Nanobody variants against a bacterial single-stranded DNA-binding protein

Target, a bacterial single-stranded DNA-binding protein or one domain of it: MPTVNELLEEAKSELSHLQSGEIFLVRDLFKGYDWNRISRSDRLLLGTLFLNYIKTNNIGVVPIEKTSSGQQKYEKSDNNGDTKQSR

Starting binder, a 117-residue nanobody (VHH): QLQLVESGGGLVQAGGSLRLSCTASGSTPAMGWFRQGPGKEREFVAYITGSGISTYYADSVKGRFTISRDNAKNTLYLQMNSLKSEDTAVYYCAADPNVPSSDEHVWGKGTRVTVSS

Predicted complex (target, then binder):
């Protein structure tokens, strides 16, 4: 079983495959069957670590409104008001 | 409804130690500590999953902070050693509410830690 840190690094690496303007959930960064094998507690921690990473590193991804079921949505953006390159 | 109450915050000199506690109103599969410093975003500090088998730390606190939990008491601890002024923050307890389809933690109200030089 991959650790949550390994899962976080996988999620970070997938960000480079997104196009500007794409909206996604953390689960969208994984194959469905891989996501379903992650325990609920690890998925919750992964989501928390991902949000923290986005907020502290200013990488051209912003959290936006949640889905109707409460899942955190993100948007890939090339221009969020900072000078740093995204991912 | 899972509820969390933090305690143990206070004023301490740099280099000192504090131990934070968080008591949950029921059992939870995972708990963690987050903090928010003055003018900063809330950031991850430490997390413990399962019955205390897996622990995770932010790089900034590794080697100085130790997370632990006592499942019989539904209590989470954070032992903070070698405190620095940048550790000044409100520390929040977080817990997995064990609710299907939820990707959110339940949060406590926080306990303030001030590290003076």
């Amino acid at each position: 079983m991959p650790t949550v840190n390994e899962l976080l690094e996988e999620a970070k690496s997938e960000l480079s495959h997104l196009q500007s303007g794409e909206i996604f959930l953390v689960r969208d960064l994984f194959k469905g069957y891989d996501w379903n094998r992650i325990s609920r507690s690890d998925r919750l921690l992964l989501g928390t670590l991902f949000l923290n990473y986005i907020k502290t590193n200013n990488i051209g991804v912003v959290p936006i409104e949640k889905t109707s079921s409460g899942q955190q949505k993100y948007e890939k953006s090339d221009n969020n008001g900072d000078t740093k390159q995204s991912r | 409804q899972l509820q969390l109450v933090e305690s143990g915050g206070g004023l301490v000199q740099a280099g000192g130690s504090l131990r934070l506690s968080c008591t949950a109103s029921g059992s939870t599969p995972a708990m963690g500590w987050f903090r928010q410093g003055p003018g900063k975003e809330r950031e991850f500090v430490a997390y413990i999953t399962g019955s205390g088998i897996s622990t995770y730390y932010a790089d900034s606190v590794k080697g100085r902070f130790t997370i632990s939990r006592d499942n019989a008491k539904n209590t989470l601890y954070l032992q903070m050693n070698s405190l620095k002024s940048e550790d000044t923050a409100v520390y929040y307890c977080a817990a997995d509410p064990n609710v299907p389809s939820s990707d959110e933690h339940v949060w406590g109200k926080g306990t303030r830690v001030t590290v003076s030089s």

Numbering is sequential along each chain and follows no antibody scheme. The site centres on a helical face of the target that presents Arg40, Ser41, Leu44, Leu45, Thr48 and Leu49, bordered by a strand and loop stretch from Lys66 to Gln71. At the start, binder Phe34, Phe44, Tyr47 and Tyr56 cover the patch formed by target Val4, Leu45, Thr48 and Leu49. The binder's CDR3 loop, from Asp96 to His105, meets the more polar remainder.

All structures and binding outcomes here are computed, and none has been checked by experiment. Each mutant is built on the running best, initially the starting binder, and compared with it.

1. D96P and D103K replace two binder aspartates. Asp96 forms a salt bridge with target Arg40, hydrogen-bonds to Ser41 and rests against Leu44, while binder Asp103 lies against target Gln71. Bearing both replacements, the binder is predicted to bind the target less strongly. No reliable complex emerges. Removing two negative charges and adding a positive one probably suits this basic region poorly, though neither replacement can be blamed alone.

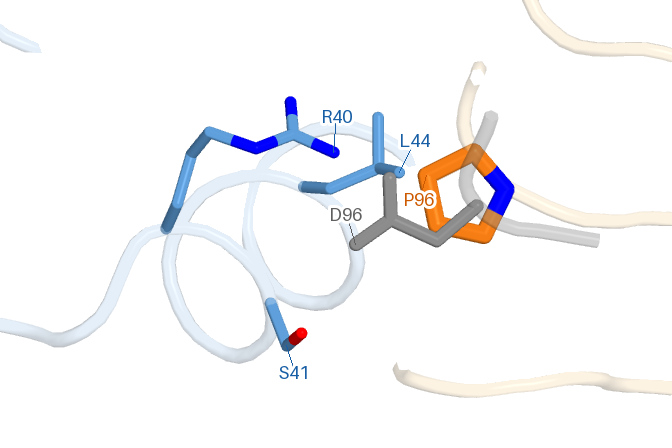
D96P laid onto the earlier pose, with the old side chain gray, the new one orange, and target Arg40, Ser41 and Leu44 blue. The close-ups each come from a single predicted structure, whose polar contacts are dashed; the text counts only contacts that most of the models share.

2. A30V enlarges binder Ala30, which only grazes target Ser41. The replacement is expected to weaken the complex. The mutant's placement is uncertain, so its contacts are unknown; there may be too little room here for a branched side chain.

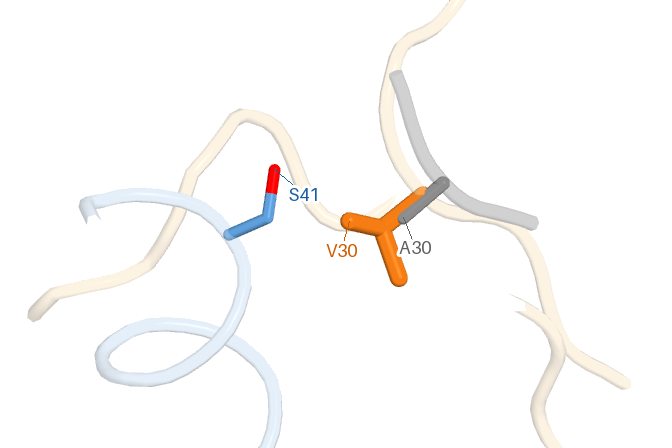
A30V laid onto the earlier pose, beside target Ser41.

3. N98W puts a large aromatic ring in place of binder Asn98, which has marginal contact with target Arg40. If it is made, the binder is predicted to bind the target worse. The model settles on no dependable arrangement. Tryptophan's bulk may crowd the loop or change its shape.

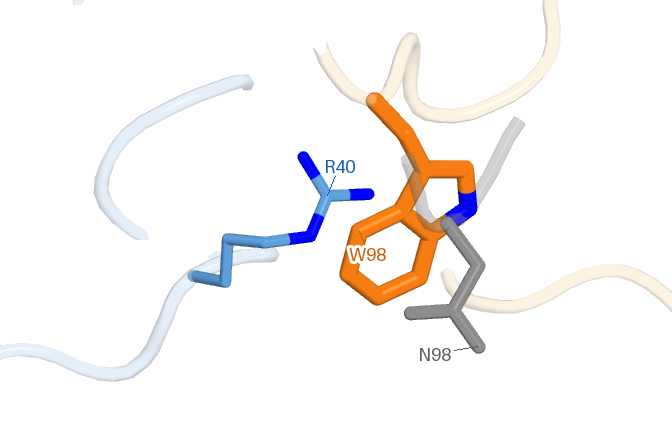
N98W overlaid on the earlier pose, with target Arg40.

4. P29E and S102D add two acidic groups. Binder Pro29 just reaches target Ser41, and binder Ser102 hydrogen-bonds through its backbone to target Arg40. With this pair, the modelled binder may well bind less avidly. No trustworthy contacts are available to show which replacement is responsible, but extra negative charge does not appear to help automatically at a basic site.

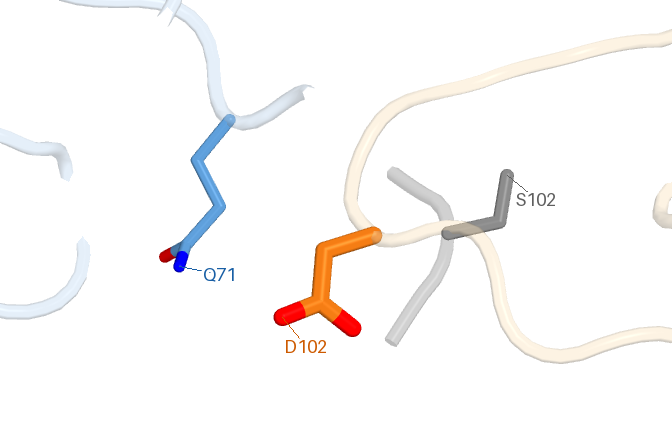
S102D laid onto the earlier pose, with target Gln71.

5. N98P places proline at binder Asn98, on the fringe of target Arg40. Compared with the running best, it is predicted to reduce affinity. The binding geometry is unresolved. Proline restricts the backbone, perhaps in a way that suits the rest of this loop sequence poorly. The starting binder remains the running best.

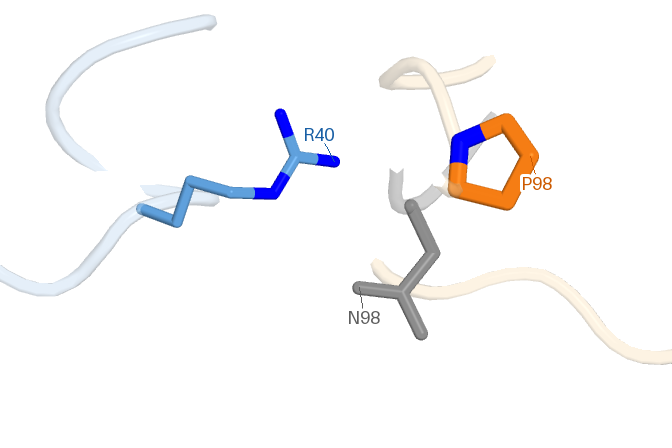
N98P overlaid on the earlier pose, near target Arg40.

6. N98P and H105K come together. Binder Asn98 skims target Arg40, and binder His105 rests on target Leu44. Predicted affinity is greatly improved, and this mutant becomes the running best. Lys105 lies along target Thr48 and hydrogen-bonds to it, while Pro98 has no consistent target contact. Binder Phe44, Pro100 and Asp103 gain contacts with target Asn52, Arg40 and Leu44, respectively. Binder Phe34 leaves target Thr48, and binder Asp96 loses its salt bridge to Arg40 and its hydrogen bond to Ser41. Since N98P alone is unfavorable, H105K makes the difference in this pair, plausibly because a long, flexible donor can reach the threonine hydroxyl and let the loop reseat. Whether the lysine needs the proline is untested.

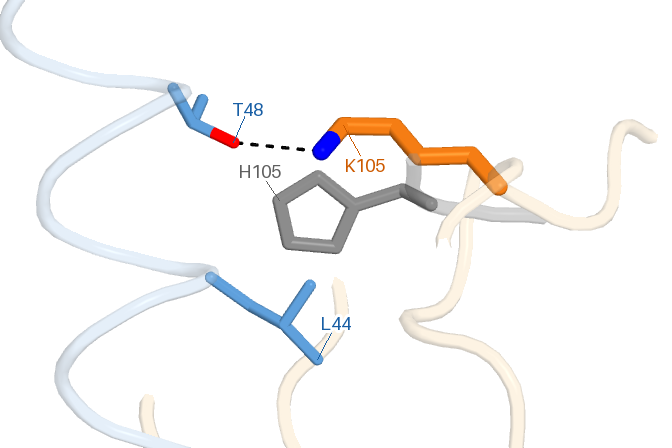
H105K with target Leu44 and Thr48.

7. P97D and P100Q replace two loop prolines. Binder Pro97 makes a backbone hydrogen bond to target Arg40 and touches Leu44; binder Pro100 leans on Arg40. Bearing these replacements, the binder is predicted to bind with about unchanged strength, and they are not kept. Asp97 has little contact, but the Gln100 backbone bonds to Arg40 as that of binder Val99 lets go. Binder Asp103 trades its Arg40 salt bridge and Leu44 contact for hydrogen bonds to the backbone of target Gly70 and Gln72, plus contact with Gln71. The gains and losses seem to cancel.

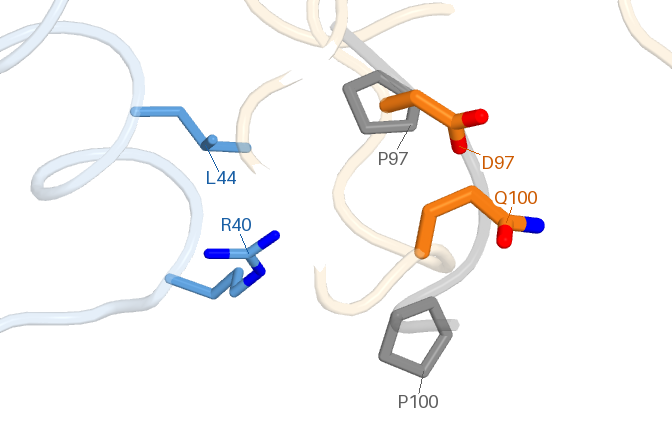
P97D and P100Q with target Arg40 and Leu44.

8. D96M gives binder Asp96, now resting against target Leu44, a longer, nonpolar side chain. It is expected to weaken the complex greatly. The mutant cannot be placed with confidence. Although methionine generally pairs well with leucine, this position may need aspartate's small size or its charge.

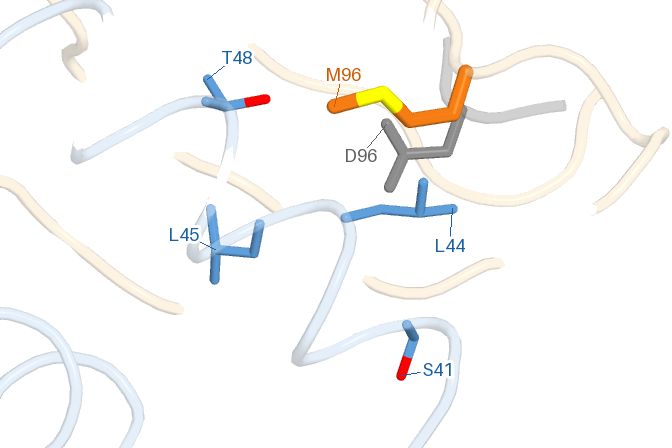
D96M with target Ser41, Leu44, Leu45 and Thr48.

9. K105Y replaces binder Lys105, which touches and hydrogen-bonds to target Thr48. If it is made, the binder is predicted to bind far worse. No convincing binding mode results. Tyrosine can also donate a hydrogen bond, but its rigid ring probably cannot follow lysine's path to the threonine.

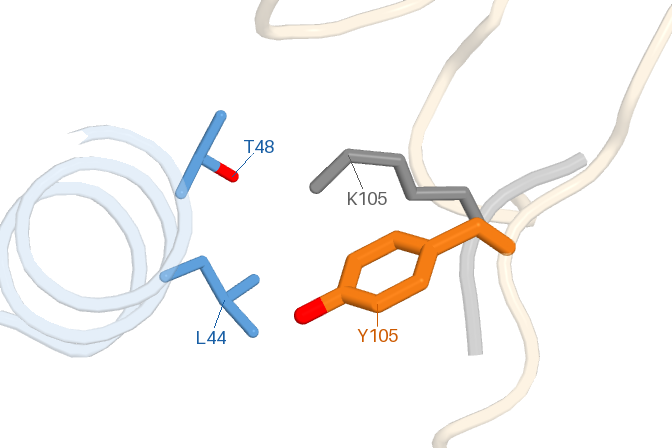
K105Y laid onto the earlier pose, with target Leu44 and Thr48.

10. P29D changes binder Pro29, which has no lasting target contact in the running best. With it, the modelled binder may well bind more avidly, and the replacement is carried forward. Asp29 only brushes target Ser41, so direct contacts do not explain the gain. Longer-range attraction to the basic site or a freer backbone could contribute.

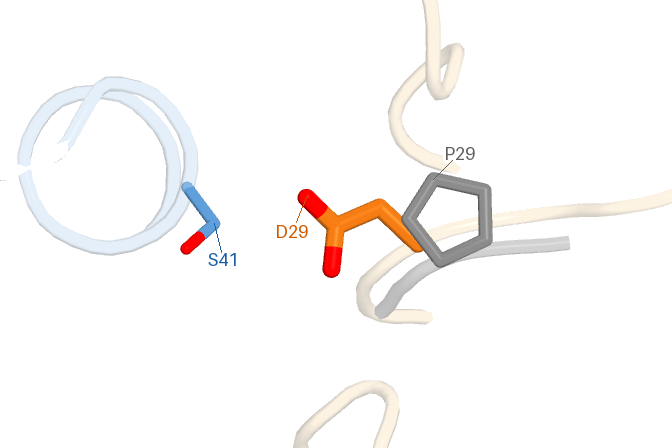
P29D beside target Ser41.

11. D96R reverses the charge of binder Asp96, next to target Leu44. Compared with the running best, it is predicted to reduce affinity sharply. The complex is too uncertain to yield contacts. A long cation near target Arg40 is plausibly both crowded and repelled, which agrees with the methionine result in suggesting a need for something short and acidic.

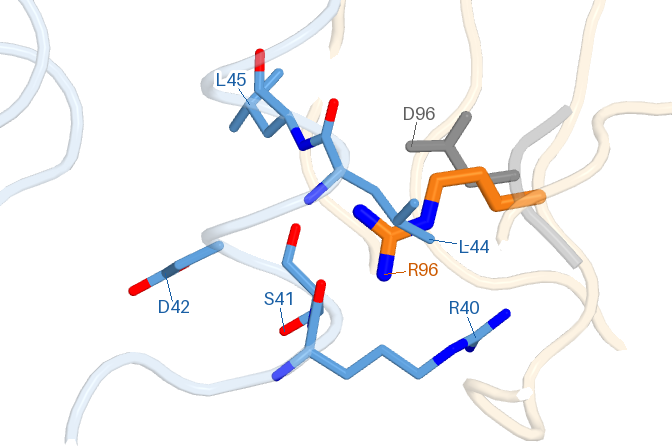
D96R laid onto the earlier pose, with target Arg40, Ser41, Asp42, Leu44 and Leu45.

12. E104S shortens binder Glu104, the salt-bridge partner of target Lys66. Predicted affinity is severely compromised. Ser104 makes no persistent contact, and a new one between binder Tyr56 and target Val4 does not compensate. Charge and reach are lost together, so the salt bridge need not be the cause; serine may simply be too small to occupy this edge of the interface.

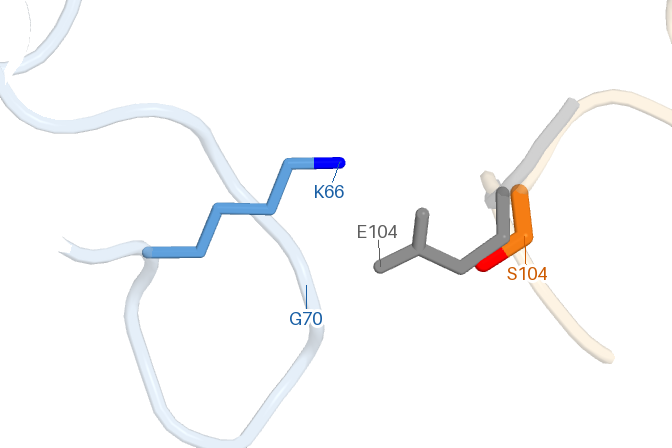
E104S with target Lys66 and Gly70.

13. V99D puts an acid at binder Val99, whose backbone hydrogen-bonds to target Arg40. Bearing this replacement, the binder is predicted to bind more strongly, and it becomes the running best. Asp99 keeps the backbone bond. Binder Pro97 now presses on target Leu44, binder Glu104 meets target Gly70, and the backbones of binder Asp103 and target Ser69 hydrogen-bond. A negative charge near the arginine may help the whole loop settle, although Asp99 forms no salt bridge itself.

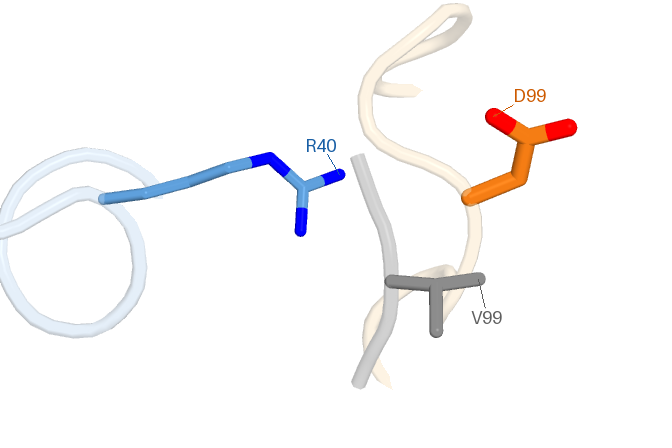
V99D beside target Arg40.

14. D103P replaces binder Asp103, which forms a salt bridge with target Arg40, touches Leu44 and shares a backbone hydrogen bond with Ser69. It is expected to weaken the complex greatly. Pro103 only grazes target Leu44, Ser69 and Gly70, while binder Pro97 and Glu104 lose their packing against Leu44 and Gly70, respectively. Proline has neither a carboxylate nor a backbone NH, and it probably distorts the loop as well.

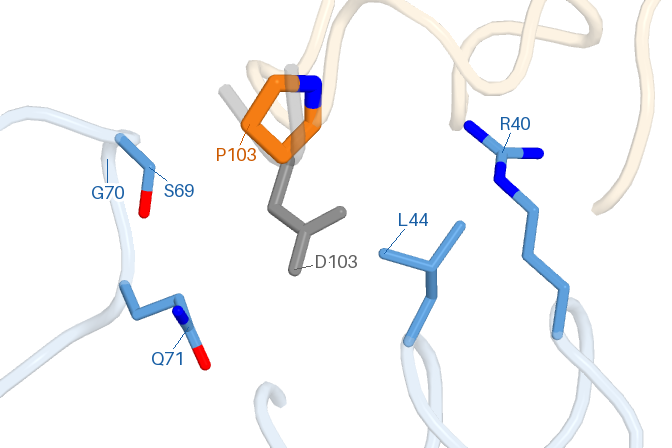
D103P with target Arg40, Leu44, Ser69, Gly70 and Gln71.

15. E104K and K105F change adjacent binder residues. Glu104 pairs with target Lys66 and touches Gly70, while Lys105 engages target Thr48. If both are made, the binder is predicted to bind far worse. Lys104 hydrogen-bonds to the backbone of target Ser68 and lies against Ser69 and Gly70, but Phe105 scarcely reaches target Leu44 and Thr48. Binder Tyr47 leaves Thr48, and target Arg40 loses its contact with binder Pro100 and its salt bridge with Asp103. The result resembles K105Y, suggesting that the ring is costly, though the charge reversal may also contribute.

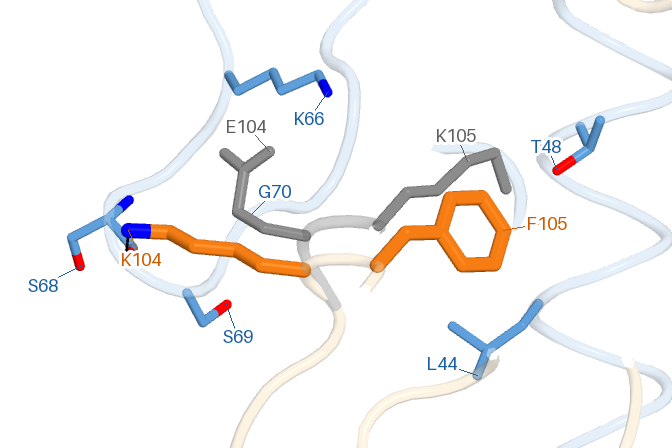
E104K and K105F with target Leu44, Thr48, Lys66, Ser68, Ser69 and Gly70.

16. E104L makes binder Glu104 nonpolar where it meets target Lys66 and Gly70. With it, the modelled binder may well bind much as before, and the running best stands. Leu104 loses the salt bridge but still covers Gly70. Set beside E104S, this suggests that side-chain size matters more here than negative charge.

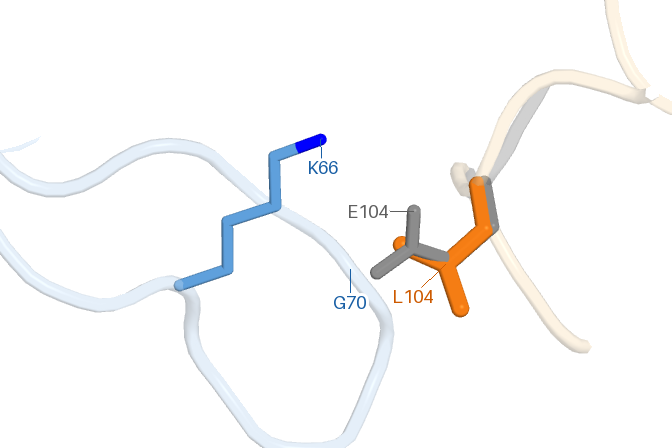
E104L with target Lys66 and Gly70.

17. D99N and P100S alter two binder residues at target Arg40: Asp99 bonds to it through the backbone, and Pro100 rests against it. Compared with the running best, the pair is predicted to reduce affinity and is not kept. Both new residues make only faint contact with the arginine, and binder Pro97 comes away from target Leu44. Lost charge, lost rigidity or both could loosen the loop.

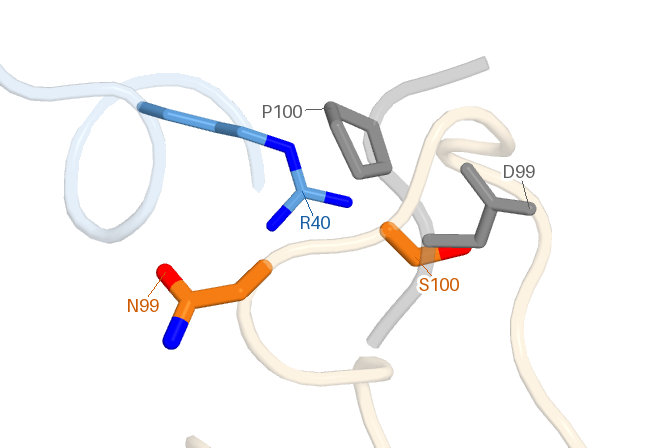
D99N and P100S with target Arg40, the old binder laid onto the new pose.

The best design overall is mutant 13, which carries P29D, N98P, V99D and H105K. Its interface is modelled with confidence, and it is predicted to bind far better than the starting binder.

Final binder: QLQLVESGGGLVQAGGSLRLSCTASGSTDAMGWFRQGPGKEREFVAYITGSGISTYYADSVKGRFTISRDNAKNTLYLQMNSLKSEDTAVYYCAADPPDPSSDEKVWGKGTRVTVSS

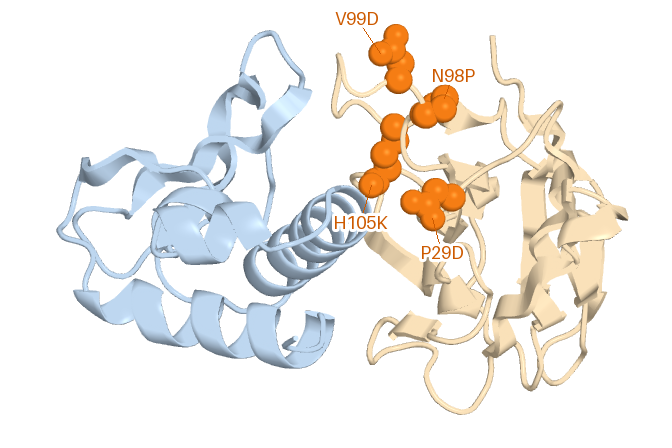
The whole final complex, with the target pale blue, the binder pale orange and the side chains that differ from the start as orange spheres.

The predictions favor an acidic, proline-rich CDR3 that surrounds target Arg40 and covers Leu44. The backbones of binder Pro97, Asp99 and Ser102 hydrogen-bond to the arginine, Pro100 rests against it, and Asp103 supplies the salt bridge. Aspartate is preferred at binder positions 96, 99 and 103, and also at 29, for less clear reasons. Binder position 105 does best with lysine reaching target Thr48, here alongside Pro98. Position 104 appears to need enough bulk to meet target Gly70, which either glutamate or leucine provides.

Binder Phe44, Tyr47 and Tyr56 cover the patch around target Leu45, Thr48 and Leu49, and binder Glu41 pairs with target Lys55, though no mutant tests these positions. In the binder, the predictions argue against long side chains at 96, aromatic rings at 105, proline at 103 and serine at 104. On the starting sequence, they also disfavor valine at 30 and either tryptophan or an unaccompanied proline at 98.